Single-residue changes in a minibinder against a DUF4259 protein

The target is a DUF4259 domain-containing protein from Corynebacterium.

Target sequence: MGAWDIEVLNADINEDFLDELSSLEGEDLVEGVVDAIMLVAKGNATSDEEESNGECAATIASIWAGAPYSASDAIDNYPFIVDPGYDIPEEEFEKMAEPAADILENADTELDLEGYIEVLS

Starting binder sequence: NEEDNVVNLDAVREVRAGLRAGRPRATLERAEEILTPAGMEVVKDYARQRYFALSAAGRIDDDEAIRLRFRTLEVGRRLKRRRRERQQ

All structures and outcomes are computed rather than measured, with the effect of each change inferred from the predicted interface.

The first design carries p.Arg48Ile, and the predicted verdict is an impaired binder. In the starting design, Arg48 on binder helix 3 forms a salt bridge with target Glu31. Isoleucine is shorter and uncharged, which may explain why the variant cannot be placed reliably on the target. The starting design remains the baseline.

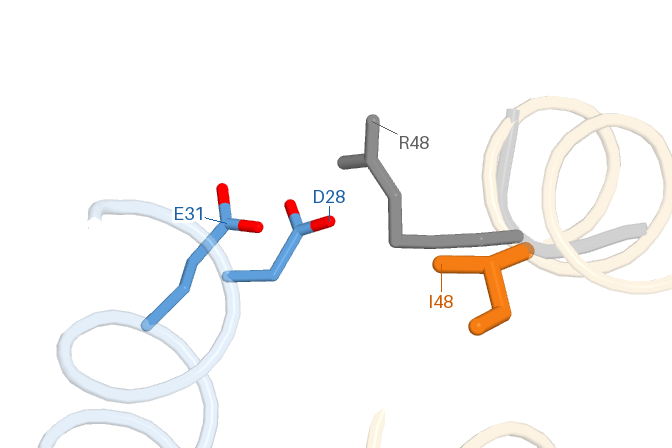
The p.Arg48Ile change beside target Asp28 and Glu31, with the old side chain in gray, the new one in orange and target residues in blue. Each close-up shows one of several predicted models, with close polar atoms joined by dashes; the text counts only contacts that most of the models share.

Compared with the baseline, p.Phe52Ser is predicted to enhance affinity greatly. Phe52 on binder helix 3 only grazes target Asp35, and serine makes no lasting contact. Elsewhere, binder Arg48 gains packing against target Asp28, while binder Arg69 loses its hydrogen bond to that residue's backbone. These shifts hardly explain so large a gain, though removing a bulky ring beside an acidic surface may let the helices settle better. This design becomes the baseline.

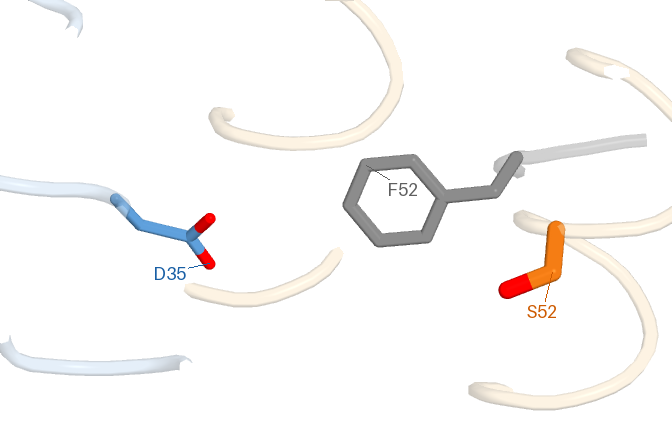
The p.Phe52Ser change with target Asp35.

When p.Asp63Ser is tried, modelled binding holds about steady. Asp63 on binder helix 4 forms a salt bridge with target Lys42 and both hydrogen bonds to and rests against target Asn44. Serine keeps only the packing. Other contacts rearrange, and new ones from binder Ile66 to target Leu39 and binder Arg67 to target Thr46 may offset the losses. The change is not kept.

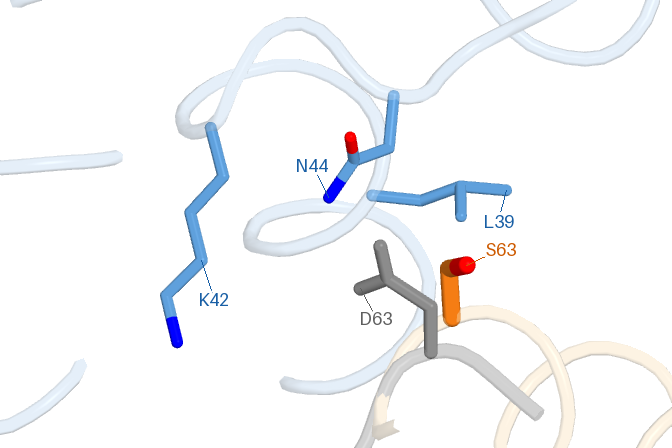
The p.Asp63Ser change with target Leu39, Lys42 and Asn44.

For p.Lys44Tyr, the prediction amounts to a large setback. Lys44 on binder helix 3 donates a hydrogen bond to the backbone of target Ser23, whereas the tyrosine variant has no dependable placement. A flexible, positive side chain probably suits this acidic region better than a rigid ring, and Lys44 stays.

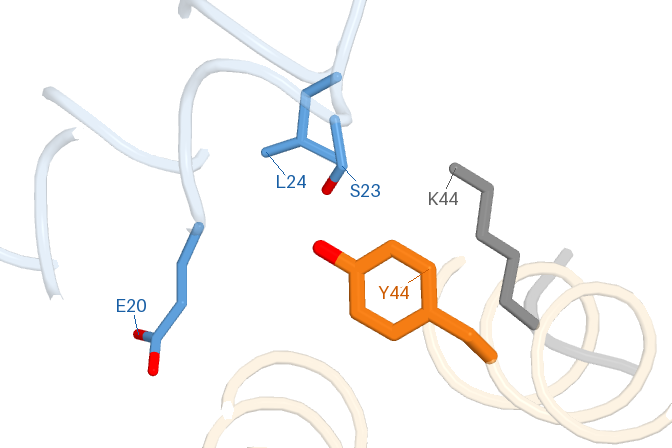
The p.Lys44Tyr change with target Glu20, Ser23 and Leu24.

With p.Glu74Lys installed, the design is expected to be a roughly equivalent binder. Glu74 on binder helix 4 lies at the edge of contact with target Glu20, and lysine turns this into a salt bridge. Binder Arg77 also gains a bridge to target Asp19, while binder Arg48 loses its packing against target Asp28. The added charge pairs bring no clear benefit, perhaps because water competes for them, and the baseline stands.

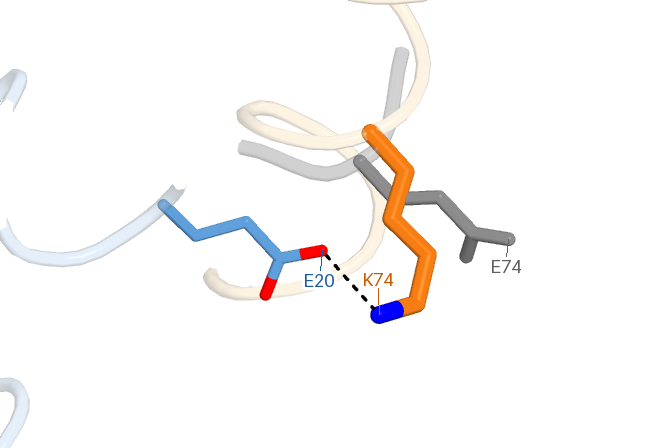
The p.Glu74Lys change with target Glu20.

The p.Asp63His variant shows far poorer predicted binding. The binder's aspartate engages target Lys42 and Asn44, but with histidine the arrangement of the complex is uncertain. Since serine gives up the same salt bridge and hydrogen bond at little cost, the bulk of the ring is a likelier cause than the missing charge. Asp63 is retained.

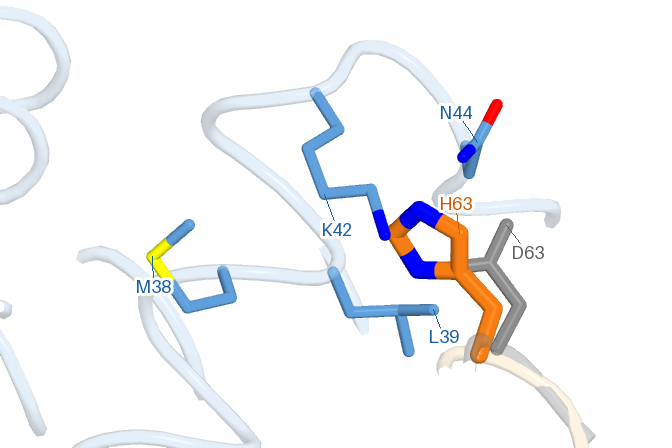
The p.Asp63His change with target Met38, Leu39, Lys42 and Asn44.

For p.Glu74Tyr, the computed verdict is a severely impaired binder. Binder position 74 trades a marginal contact with target Glu20 for equally faint ones with Glu49 and Asn53. Binder Arg69 and Phe70 gain some packing, but binder Arg67 loses its salt bridge to target Glu50, and contacts from helix 3 to target Ser23 and Asp28 are lost. The ring may disturb the wider interface while adding little itself, and it is not kept.

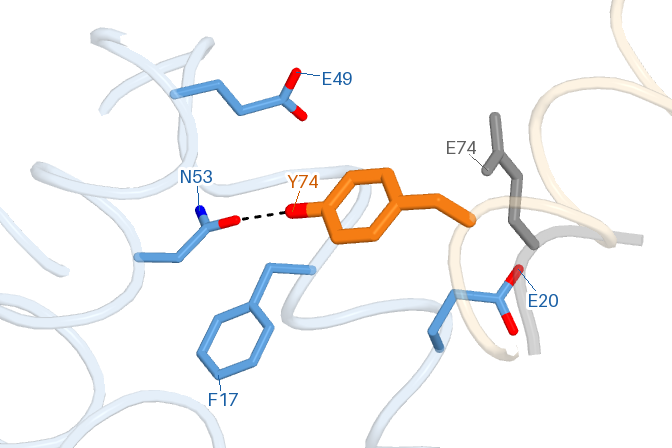
The p.Glu74Tyr change with target Phe17, Glu20, Glu49 and Asn53.

Relative to the baseline, p.Arg48Lys is predicted to reduce affinity. Lysine preserves the salt bridges to target Asp28 and Glu31 but lacks arginine's packing against Asp28. Binder Lys44 also loses its hydrogen bond to target Ser23, and binder Arg69 its packing against target Glu31. Charge alone seems insufficient here, suggesting a role for arginine's reach and flat guanidinium group. Arg48 stays.

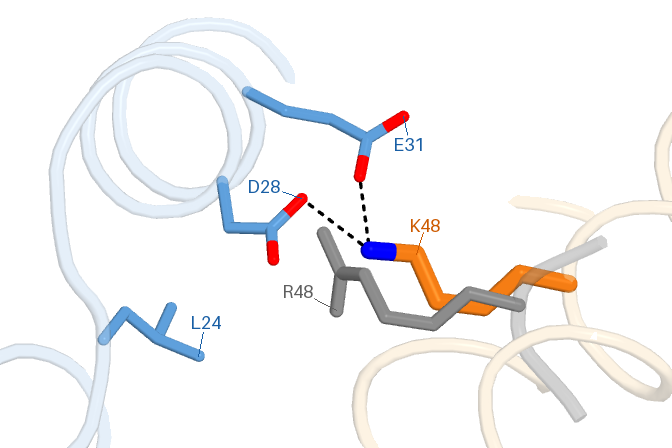
The p.Arg48Lys change with target Leu24, Asp28 and Glu31.

When p.Phe70Arg is tried, modelled binding drops sharply. Phe70 on binder helix 4 nestles against target Phe17, Asp35 and Ala36, and the arginine variant finds no well-defined position. Despite the surrounding acids, this patch appears to need a nonpolar partner, since burying a charge is costly. The baseline keeps Phe70.

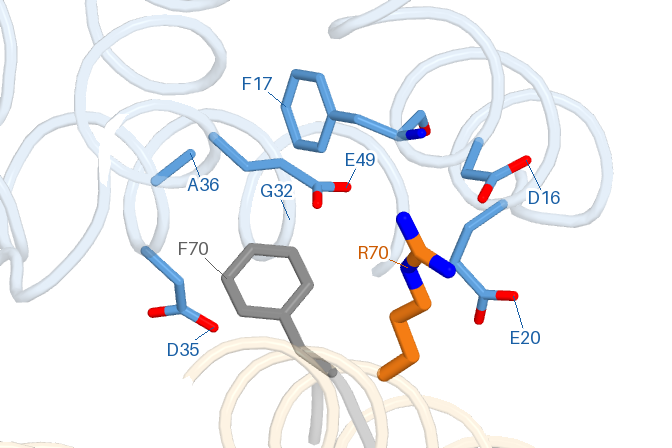
The p.Phe70Arg change with target Phe17, Gly32, Asp35, Ala36 and nearby acidic residues.

In summary, p.Asp63Pro is a major predicted setback. The baseline's links to target Lys42 and Asn44 give way to a complex too uncertain to interpret. Proline restricts the backbone and lacks an amide hydrogen, so it may distort this part of binder helix 4 in a way that serine does not. It is not carried forward.

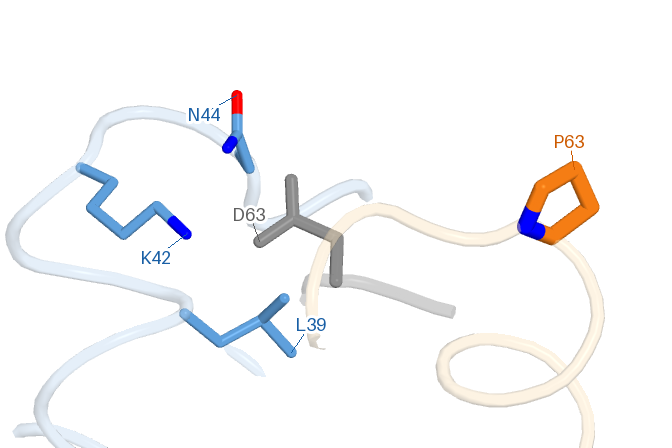
The p.Asp63Pro change with target Leu39, Lys42 and Asn44.

With p.Asp62Trp in place, the design is expected to be a far inferior binder. Asp62 on binder helix 4 only brushes target Lys42, and the tryptophan variant cannot be positioned with confidence. Losing so faint a contact does not explain the result, although the large indole may be hard to accommodate. Asp62 remains.

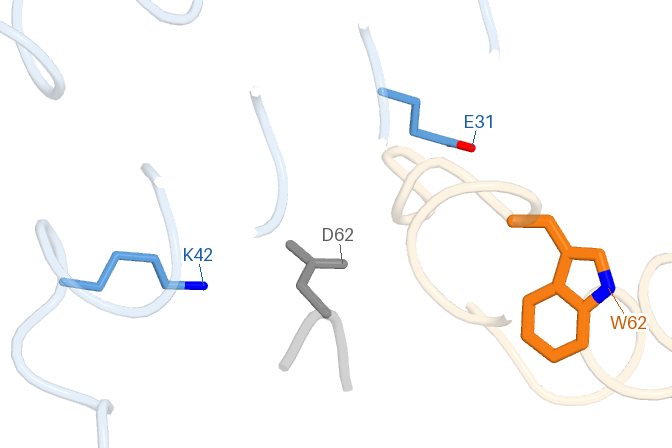
The p.Asp62Trp change with target Glu31 and Lys42.

The p.Arg48Val variant shows much poorer computed binding. Binder Arg48 pairs with target Asp28 and Glu31, which a short, neutral valine cannot do, and no reliable complex emerges. Together with isoleucine and lysine, this suggests that the position needs both the charge and the shape of arginine. The baseline is unchanged.

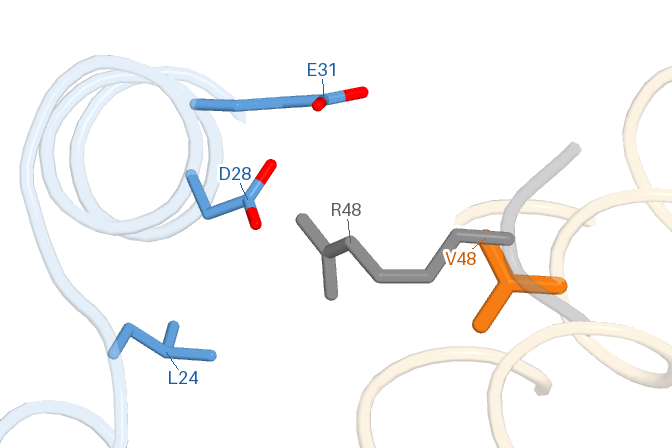
The p.Arg48Val change with target Leu24, Asp28 and Glu31.

For p.Arg77Met, the predicted verdict is a greatly improved binder. Arg77 on binder helix 4 lies against target Asp16 and Glu20 and forms salt bridges with both. Methionine gives up the bridges, keeps the packing and also reaches target Phe17. Binder Lys44 switches from target Ser23 to a salt bridge with Glu20, and binder Ile66 meets target Met38. On the other hand, binder Asp63 leaves target Asn44, and binder Glu41 approaches the like charge of target Glu20. Nonpolar contact with Phe17 plausibly outweighs these costs. This design becomes the baseline.

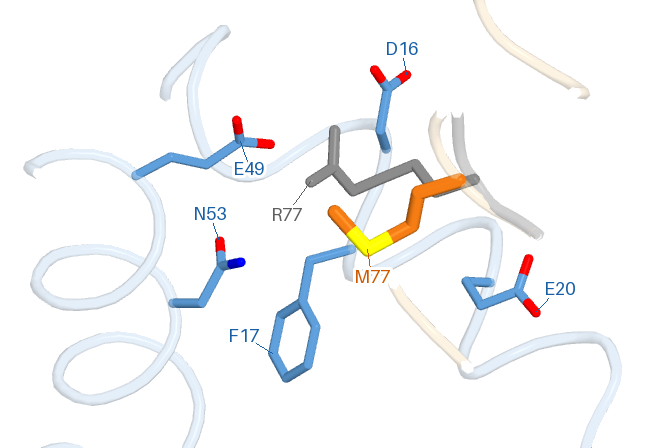
The p.Arg77Met change with target Asp16, Phe17, Glu20, Glu49 and Asn53.

Compared with this baseline, p.Arg67Ala is predicted to roughly preserve affinity. Arg67 on binder helix 4 leans on target Leu39, hydrogen bonds to the backbone of target Asn44 and pairs with target Glu50. Alanine retains only a slight touch on Leu39. The contacts do not explain why this costs so little, and the change is not kept.

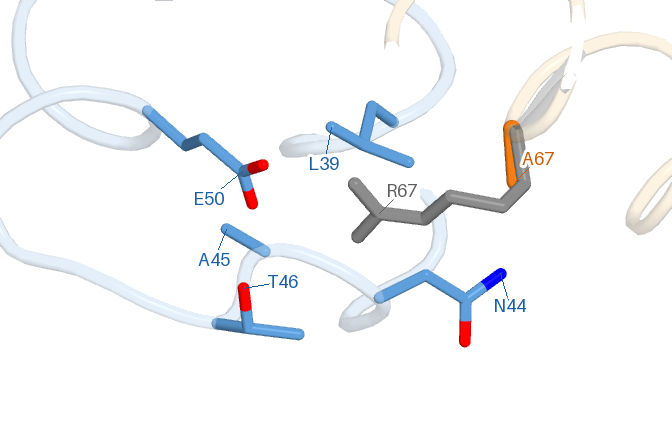
The p.Arg67Ala change with target Leu39, Asn44, Ala45, Thr46 and Glu50.

When p.Glu74Tyr is tried on the Met77 baseline, modelled binding drops. Binder Glu74 now sits against the like-charged target Glu50, whereas tyrosine lies along target Glu49 and Glu50 and hydrogen bonds to Asn53. Binder Lys44 and Asp63 gain contacts too, but binder Arg48 leaves target Asp28 for Asp35. The local chemistry looks more favorable, so the contacts offer no clear reason for the decline. Glu74 stays.

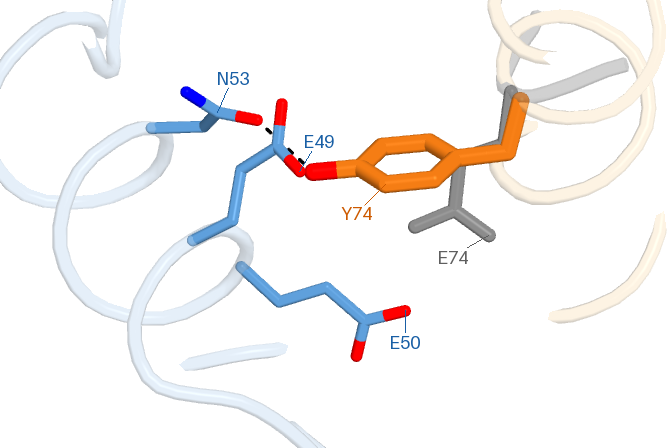
The p.Glu74Tyr change with target Glu49, Glu50 and Asn53.

For p.Met77Trp, the prediction amounts to a neutral change. Tryptophan covers target Asp16, Phe17 and Glu20 as methionine does, consistent with a site that accepts either large nonpolar side chain. Among other shifts, binder Arg48 again moves from target Asp28 to Asp35, here without an overall penalty. Met77 is retained.

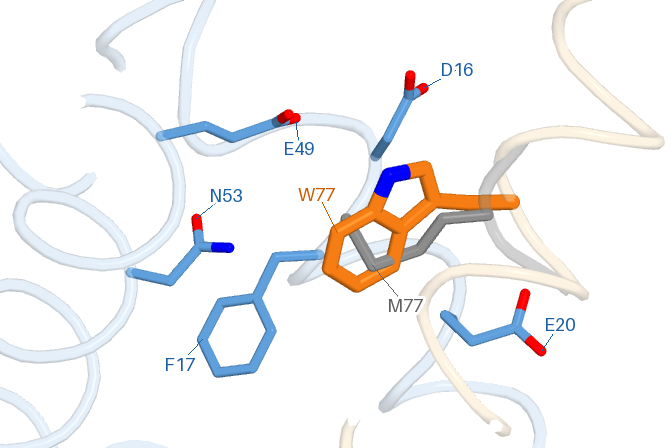
The p.Met77Trp change with target Asp16, Phe17, Glu20, Glu49 and Asn53.

The best design overall is p.Phe52Ser + p.Arg77Met, which has a confidently modelled interface and is predicted to bind far better than the starting design.

Final binder sequence: NEEDNVVNLDAVREVRAGLRAGRPRATLERAEEILTPAGMEVVKDYARQRYSALSAAGRIDDDEAIRLRFRTLEVGMRLKRRRRERQQ

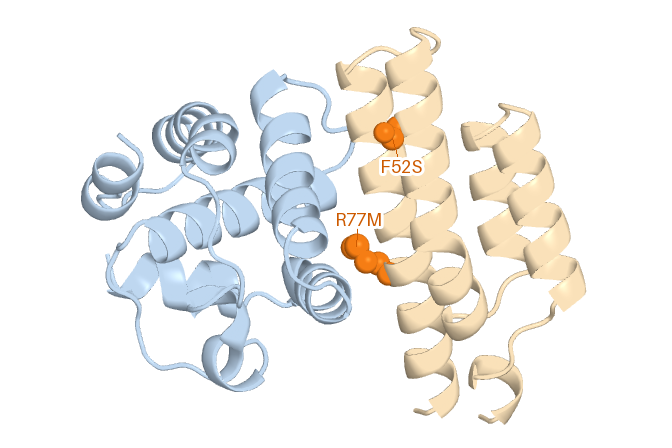
The whole final complex, with the target in pale blue, the binder in pale orange and the changed side chains, Ser52 and Met77, as orange spheres.

Against this target, the predictions favor nonpolar packing around target Phe17, bordered by positive side chains that meet the surrounding acids. On binder helix 4, that means phenylalanine at position 70 and methionine or tryptophan at 77. On helix 3, it means Lys44 near target Glu20, Arg48 near target Asp28, and a small serine rather than phenylalanine at 52. Binder Arg69, Lys80, Arg81 and Arg84 add further modelled salt bridges, although no change tests them.

The predictions disfavor arginine at binder positions 70 and 77, tyrosine at 44 or 74, tryptophan at 62 and every tested replacement of Arg48. Position 63 accepts aspartate or serine, but neither histidine nor proline. Salt bridges alone are a poor guide on this acidic surface, since adding one at position 74 or removing one at 63 or 67 can leave predicted binding about the same.